# Fitting an antibody to an acidic patch on a Vibrionaceae beta-barrel protein

A glutamate on a beta strand, with more acidic side chains around it, sets the character of this site. The target is an outer membrane protein beta-barrel domain-containing protein from Vibrionaceae, and the binder is an antibody Fv. All structures and binding effects here are computed; none are measured.

Target sequence: MERNILLRSVLSGAILAASATASAEGGTTHQWSAGMAFDQDLSAVVELDDKYRLTLGNDGAAFDYVFARGKFDADVPFTWYVGAGAWSEWDHDEFGARVPLGVNWNFHKNWDMYGQVHPELDLHGGAELQIGGALGVKYTF

Starting antibody: VH: EVQLVESGGGLVQPGGSLRLSCAASGFSFKRRNMNWVRQAPGKGLEWVSWINNFGIETYYADSVKGRFTISRDNAKNSLSLQMNSLRDEDTAVYYCARQVVRDGAPALNVWGQGTTVTVSS VL: DIQMTQSPSSVSASVGDRVTITCRASQGISKALAWYQQKPGKAPKFLIYAASSLQSGVPSRFSGSGSGTDFTLTISSLQPEDFATYYCLQTYSFPYTFGGGTKVEIK

Predicted starting complex, target first:
């Protein structure tokens, strides 16, 4: 029963996100994505409306809000995105904020890859600027 | 508990090479910038090299630049110092040290026990 | 490069004495200065960060002050375990540089 806490946490996170947006009155439709990433080490990813991303991994968890997306000026098959988020590790009392700067590739119908770098603010014992990265794949329902 | 454990020291002839390792445990290694510091027998502390948490940016003291290479493996929680073209004046105890930023100022807050490098003919 | 001039190079003192150690930077380093204690055969121990902030677990008899170029470490009442060599470190810019050290020894 406790052995499925990660799966239940992912499902609960998706349900909570859907519930929060659904309680804003009916008439909204939501697009869900799920996948895997290297972010908090090996991680599971759930994303709502290409905007709210929850990442749960071996090292910790992260939640990101993607507030901007766009195409590059050059003719390339990628889109960029920028977000803001929070992260926390399960061990070591590390936590903070981050700014995802990423690239998305829709390589097949309903399938996307993403690669990102993110400046991070580590708040363990005082503010410290750090840099991290992630690479993931997701499927949209 | 936070620990840093250096290894790979030994006796080497001038012009030789040696690779030091530092094993980290008890903290999130991938999030910390790391340093090497050395101390010659009977002398003060000398900063040697620095590497950022991502492993891309590095800096070196002028006395070792071009001869030493700092690197890290975040999957193995390991810091390394490759030392080439060793000289008598490189004889020292070598410490690895974890960097933190507190109140906007970097500091070396955790140190290993050191590993001894002796360069002698 | 920023040179750190530490003085005195040694001081003889008795238990209970007030000991003052200074570091002077060759240019302004704001508060980017740390103090370390080292006993023979041991790794340095972290004492003070950001010129004046005391690391957790360090006795309150240790204090630091200064900003810019002139910095001071003070031990208000020297204890037997405080006989050691003390170093300052600037982390304002690369290369990071240590002071030459101050050996505090029994009078």
């Amino acid at each position: 029963m406790e052995r499925n806490i990660l799966l239940r946490s992912v499902l609960s996170g998706a349900i909570l996100a859907a519930s929060a947006t659904a309680s804003a009155e009916g008439g909204t439709t939501h697009q869900w994505s799920a996948g895997m990433a290297f972010d908090q080490d090996l991680s599971a990813v759930v994303e709502l409306d290409d905007k709210y991303r929850l990442t749960l991994g071996n090292d910790g968890a992260a939640f990101d809000y993607v507030f901007a997306r766009g195409k590059f000026d050059a003719d390339v098959p990628f889109t960029w995105y920028v977000g803001a988020g929070a992260w926390s590790e399960w061990d070591h009392d590390e936590f903070g904020a981050r700014v995802p700067l990423g690239v998305n590739w829709n390589f097949h119908k309903n399938w996307d890859m993403y690669g990102q770098v993110h400046p991070e603010l580590d708040l363990h014992g005082g503010a410290e600027l750090q840099i991290g990265g992630a690479l993931g794949v997701k499927y949209t329902f | 508990e936070v620990q840093l454990v250096e290894s790979g020291g030994g006796l080497v002839q001038p012009g030789g090479s040696l690779r030091l390792s530092c094993a980290a445990s008890g903290f999130s290694f991938k999030r910390r910038n790391m340093n090497w510091v050395r101390q010659a027998p009977g002398k003060g502390l000398e900063w040697v090299s620095w590497i950022n948490n991502f492993g891309i940016e590095t800096y070196y003291a002028d006395s070792v630049k071009g001869r030493f290479t700092i690197s890290r493996d975040n999957a193995k929680n390991s810091l390394s110092l490759q030392m080439n073209s060793l000289r008598d004046e490189d004889t020292a105890v070598y410490y690895c040290a974890r960097q933190v930023v507190r109140d906007g100022a970097p500091a070396l807050n955790v140190w290993g026990q050191g590993t001894t490098v002796t360069v002698s003919s | 490069d920023i040179q750190m001039t530490q003085s005195p190079s040694s001081v003889s003192a008795s238990v209970g004495d007030r000991v003052t150690i200074t570091c002077r930077a060759s240019q302004g380093i704001s508060k980017a200065l740390a103090w370390y204690q080292q006993k023979p055969g041991k790794a340095p121990k972290f004492l003070i960060y950001a010129a004046s902030s005391l690391q957790s677990g360090v006795p309150s008899r240790f204090s630091g002050s200064g900003s810019g170029t002139d910095f001071t470490l003070t031990i208000s009442s020297l204890q037997p375990e405080d006989f050691a060599t003390y170093y300052c470190l600037q982390t304002y810019s690369f290369p990071y540089t240590f002071g030459g050290g101050t050996k505090v020894e029994i009078k």

Numbering is sequential along each chain, with no antibody scheme applied. Every swap is in the heavy chain, and no light-chain residue makes a steady target contact.

At the start, heavy-chain Lys30, Arg31 and Arg32 in CDR-H1 form salt bridges with target acids, including that glutamate, Glu120. CDR-H2 meets target Ile131 and Gly132, while CDR-H3 lies against target Glu128.

## CDR-H3 beside target Leu129

Relative to the starting design, V101I gives a predicted equivalent binder. Heavy-chain Val101 rests against target Glu128, whereas Ile101 makes a backbone-to-backbone hydrogen bond with target Leu129 and leaves the Glu128 contact to heavy-chain Val100. Losses elsewhere, including the backbone hydrogen bond from heavy-chain Arg31 to target Gln130, may offset that gain. The starting sequence remains the working design.

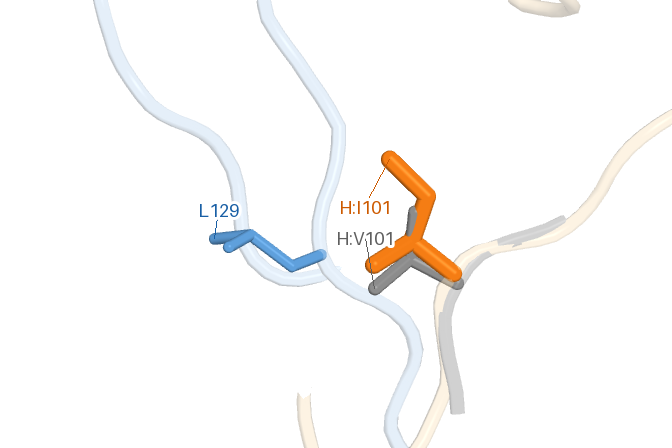
Heavy-chain V101I beside target Leu129, with the old binder overlaid on the new pose, the old side chain gray, the new one orange and the target blue. Throughout, dashed lines are the polar contacts of just the one model drawn; the text follows the consensus of the predictions, so the two can differ.

The V101I+N109A design is predicted to bind more tightly than the working design. Heavy-chain Ile101 again bonds to the backbone of target Leu129, and CDR-H1 picks up hydrogen bonds to target Asp39, Gln40 and Glu94 while giving up some packing. Since V101I alone changes little, N109A appears to make the difference, at least alongside Ile101. Neither Asn nor Ala at that position has a steady target contact, so the effect is probably indirect. Both swaps are carried forward.

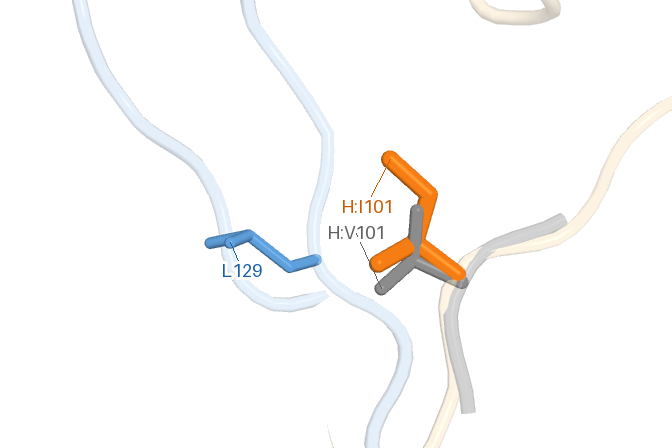
Heavy-chain V101I near target Leu129, with the old binder overlaid on the new pose.

One would expect N33S+I101N to bind more weakly than the working design. Before the swaps, heavy-chain Asn33 has no steady target contact and Ile101 bonds to target Leu129; afterward, the antibody cannot be placed reliably. Asparagine could in principle make the same backbone bond, but lacks the beta branching that favors an extended chain. Either swap could be responsible, and neither is kept.

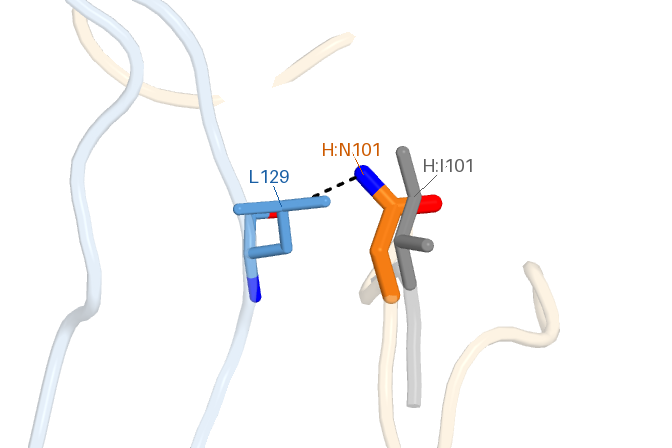
Heavy-chain I101N next to target Leu129.

## CDR-H1 and the acidic cluster

R32E, placed in the working design, looks strongly unfavorable to predicted binding. Heavy-chain Arg32 forms salt bridges with target Glu94 and Asp122, and the variant has no dependable pose. Reversing the charge puts a carboxylate where other carboxylates are waiting, so repulsion is a likely cause. Arg32 stays.

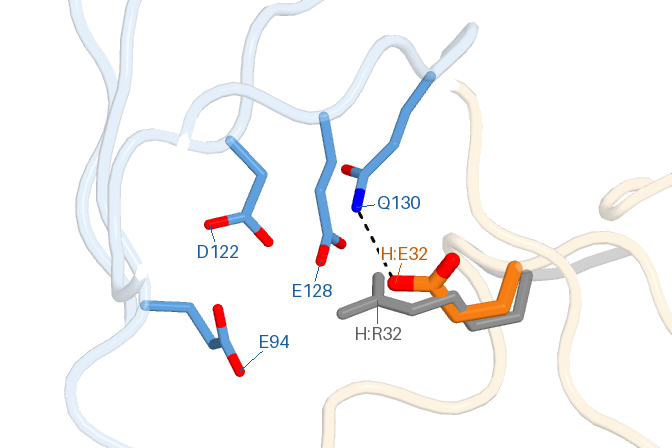
Heavy-chain R32E with target Glu94, Asp122, Glu128 and Gln130.

R31K+I101L falls far short of the working design in predicted binding. Heavy-chain Arg31 bridges to target Glu89 and Glu120, hydrogen-bonds to Gln40, and lies against Trp87 and Gln130. Lysine keeps the charge but lacks the broad guanidinium group that can serve several partners at once. Leucine also changes the branching of the heavy-chain residue bonded to target Leu129. The resulting arrangement is uncertain and the effects cannot be separated, so both swaps are dropped.

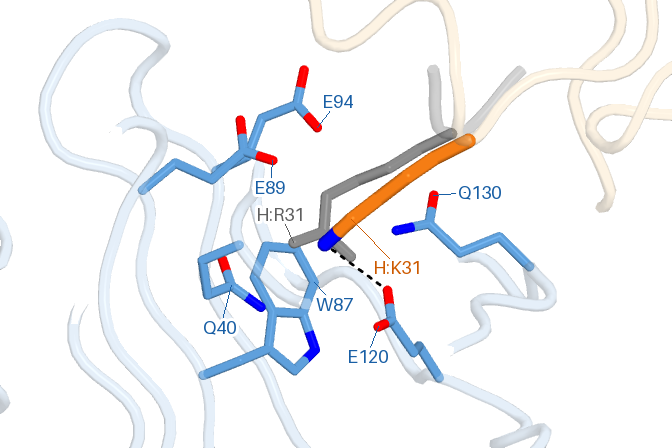
Heavy-chain R31K among target Gln40, Trp87, Glu89, Glu120 and Gln130.

With S28R+R31Y, the modelled complex seems much more loosely bound. Heavy-chain Ser28 normally hydrogen-bonds to target Glu89 and, through its backbone, to Glu94, but no trustworthy contacts emerge for the variant. Tyrosine cannot reproduce the salt bridges of heavy-chain Arg31, and adding an arginine nearby does not rescue this design. The working design is unchanged.

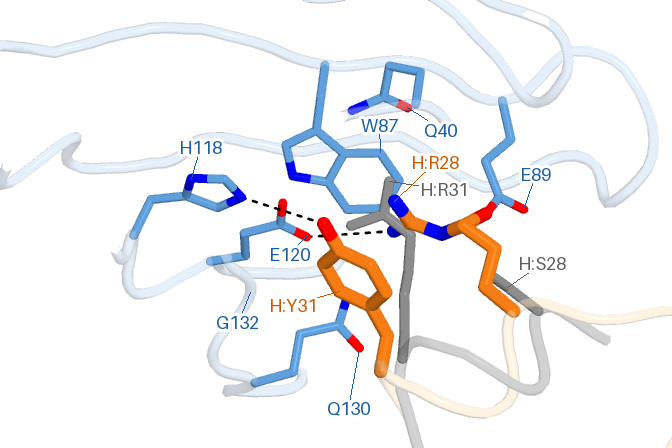
Heavy-chain S28R+R31Y with target Gln40, Trp87, Glu89, His118 and Glu120.

R31N alone makes the antibody a far poorer predicted binder than the working design. This isolates heavy-chain Arg31, and without it the model finds no convincing placement. Asparagine can hydrogen-bond, but it is neutral and probably too short to span target Glu89 and Glu120. The swap is discarded.

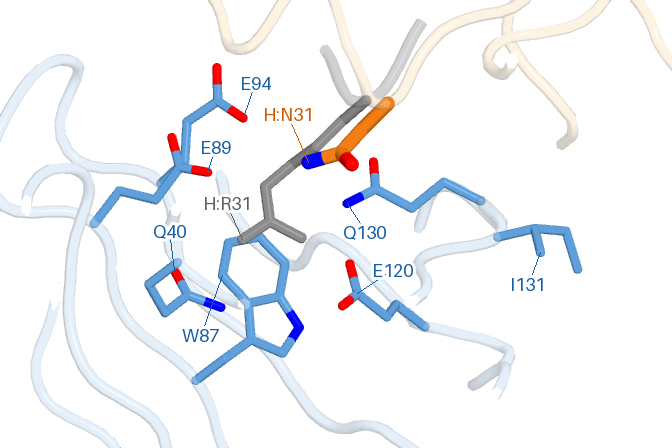
Heavy-chain R31N with target Gln40, Trp87, Glu89, Glu120 and Ile131.

The S28V+N53Q design is computed to bind far less tightly than the working design. Valine removes the hydroxyl that heavy-chain Ser28 offers target Glu89. Glutamine lengthens heavy-chain Asn53, whose amide bonds to the backbone of target Ile131. Either could spoil a hydrogen bond, but the pose is too uncertain to tell, and neither swap goes forward.

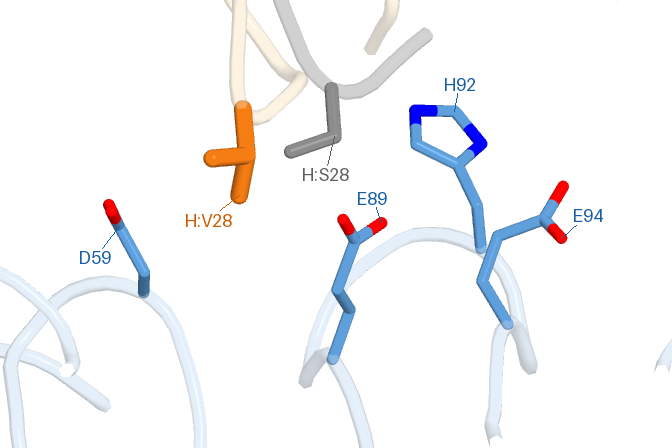
Heavy-chain S28V near target Asp59, Glu89, His92 and Glu94.

One would expect R31F to bind much more weakly than the working design. A phenyl ring might seem a good partner for target Trp87, which heavy-chain Arg31 touches, yet no reliable complex results. The ring offers neither charge nor hydrogen bonds to target Glu89 and Glu120, suggesting that bulk alone is insufficient here. Arg31 is retained.

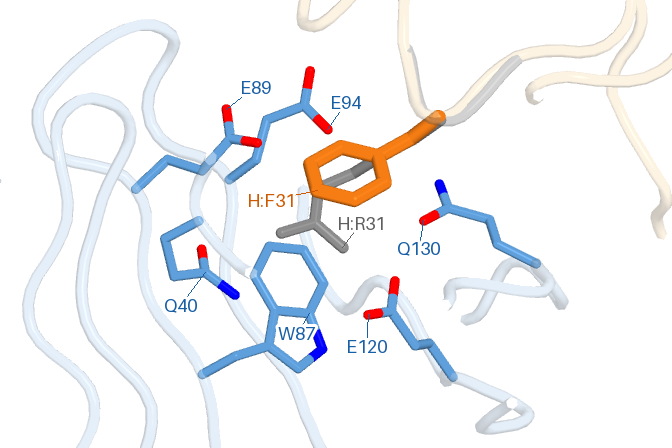
Heavy-chain R31F overlaid on the earlier design's pose, with target Gln40, Trp87, Glu89 and Glu120.

S28Y appears favorable to predicted binding and joins the working design. Heavy-chain Tyr28 keeps the backbone hydrogen bond to target Glu94. In place of serine's hydrogen bond to target Glu89, it packs against Glu89 and Asp59 and hydrogen-bonds to Asp59. Its longer reach, with a polar tip on a flat ring, plausibly suits these acids.

The neighbors adjust too. Heavy-chain Lys30 trades its bond to the target Asp39 backbone for a salt bridge with Asp41. Heavy-chain Arg31 leaves target Gln40 and Trp87 and settles against Glu120 and Gly132.

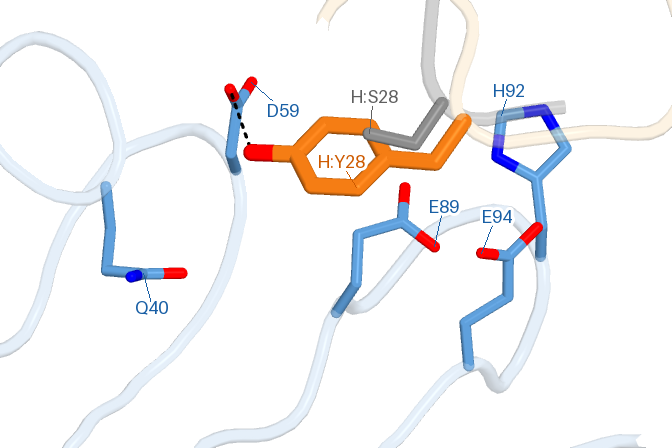
Heavy-chain S28Y with target Gln40, Asp59, Glu89, His92 and Glu94.

## The flanks of CDR-H2 and CDR-H1

E57I underperforms the working design by a wide predicted margin. Heavy-chain Glu57 has no steady target contact, and the isoleucine variant has no well-defined pose, so the contacts do not explain the loss. An effect on the shape of CDR-H2 is only a guess. Glu57 stays.

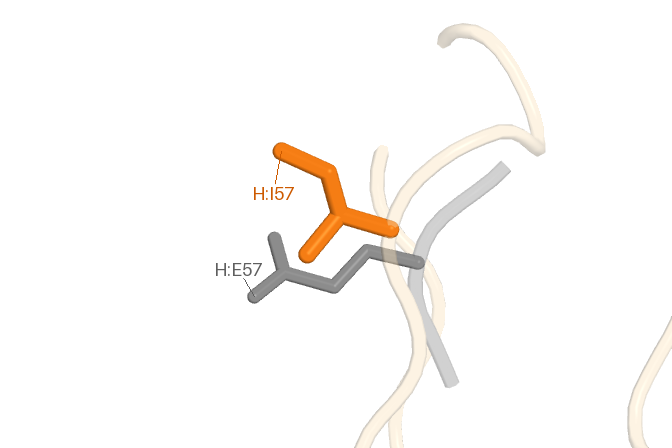
Heavy-chain E57I, with no target residue close enough to be drawn.

With F27L, the computed complex seems far more loosely bound. Heavy-chain Phe27 hydrogen-bonds to target His92 through its backbone, which leucine could also do, yet the variant cannot be positioned with confidence. An aromatic ring here often supports the fold of CDR-H1, so losing it may disturb the neighboring contact residues. The swap is left out.

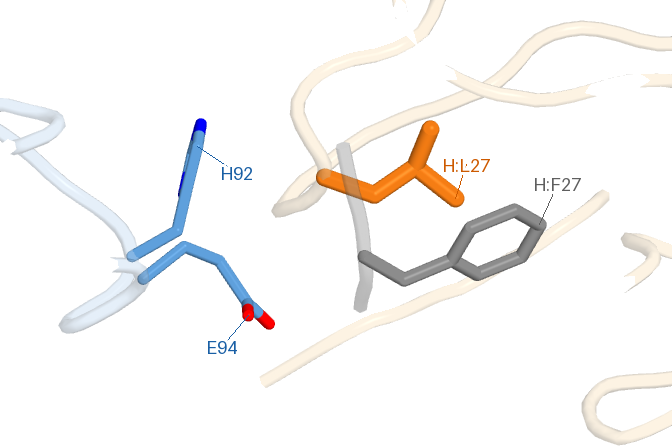
Heavy-chain F27L beside target His92 and Glu94.

## Around target Glu120, Glu128 and Leu129

Relative to the working design, G104L makes a better predicted binder, and it is carried forward. Heavy-chain Gly104 has no steady target contact, and Leu104 only grazes target Leu129. A little hydrophobic contact or a less flexible CDR-H3 could help, but so light a touch does not fully explain the gain.

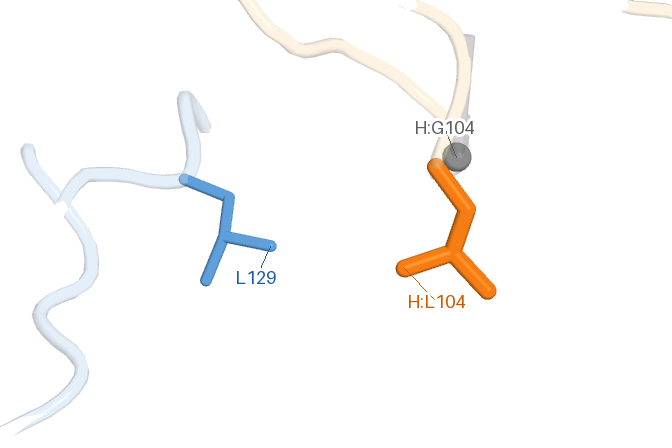
Heavy-chain G104L near target Leu129.

The R102L design is predicted to bind about as tightly as the working design. Heavy-chain Arg102 both rests on target Glu128 and forms a salt bridge with it, while leucine keeps only the packing. The charge therefore seems dispensable at this position, perhaps because water competes for the bridge. With no clear gain, the working design keeps Arg102.

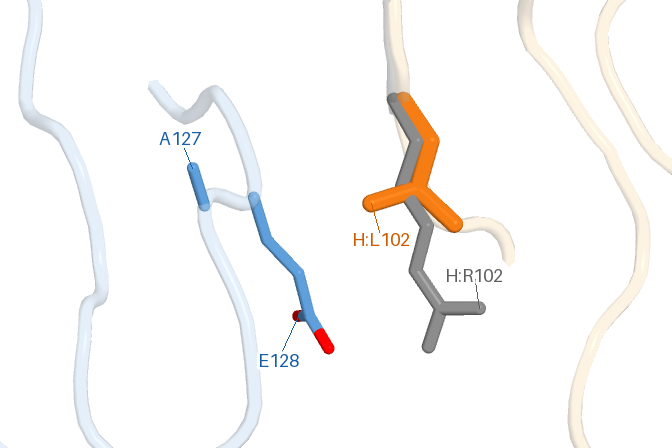
Heavy-chain R102L beside target Ala127 and Glu128.

One would expect R31D to bind far more weakly than the working design. Heavy-chain Arg31 now lies against target Glu120, Gln130 and Gly132 and bridges to Glu120; with aspartate, no credible pose appears. A short, negative side chain would likely lose the packing and repel Glu120. The swap is not adopted.

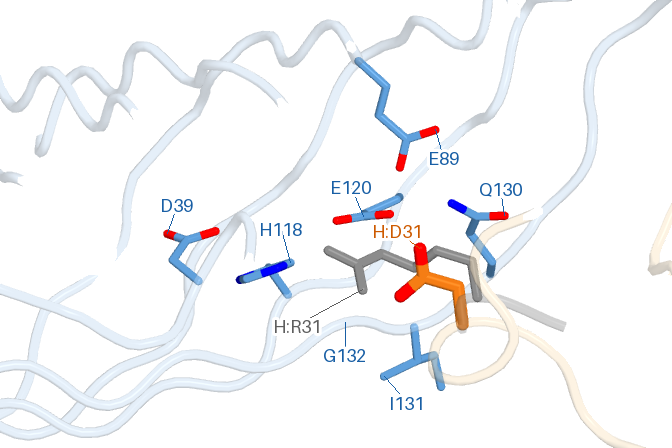
Heavy-chain R31D with target Asp39, Glu89, His118, Glu120, Gln130 and Gly132.

## What this target wants from a binder

The best design overall carries heavy-chain S28Y+V101I+G104L+N109A. Its predicted binding is far better than that of the start, though the modelled interface is only moderately confident.

Final antibody: VH: EVQLVESGGGLVQPGGSLRLSCAASGFYFKRRNMNWVRQAPGKGLEWVSWINNFGIETYYADSVKGRFTISRDNAKNSLSLQMNSLRDEDTAVYYCARQVIRDLAPALAVWGQGTTVTVSS VL: DIQMTQSPSSVSASVGDRVTITCRASQGISKALAWYQQKPGKAPKFLIYAASSLQSGVPSRFSGSGSGTDFTLTISSLQPEDFATYYCLQTYSFPYTFGGGTKVEIK

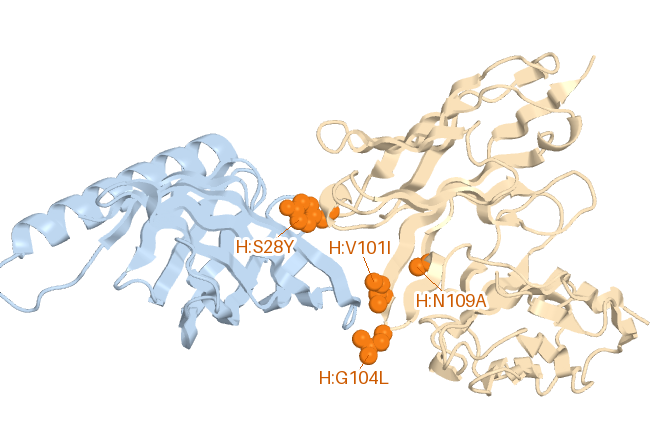
The whole final complex, with the target pale blue, the binder pale orange and side chains that differ from the start as orange spheres.

The predictions favor a positively charged CDR-H1 facing the target's acids. Heavy-chain Arg31 pairs with target Glu120, and heavy-chain Arg32 with target Glu94, Asp122 and Glu128. Heavy-chain Lys30 bridges to target Asp41 and Asp59, though no swap tests it. In the same loop, tyrosine is preferred to serine at 28, and phenylalanine to leucine at 27.

Along target Glu128 to Gly133, the modelled interface relies more on packing and backbone hydrogen bonds, supplied by heavy-chain Asn53, Phe54, Val100 and Ile101. Heavy-chain position 102 accepts arginine or leucine, while Leu104 and Ala109 are favored for less obvious reasons.

The predictions argue against acids at heavy-chain 31 or 32, and every design that replaces Arg31 fares much worse, although lysine and tyrosine appear only alongside another swap. They also caution against treating a residue as free to change just because it makes no steady target contact, as heavy-chain Glu57 shows.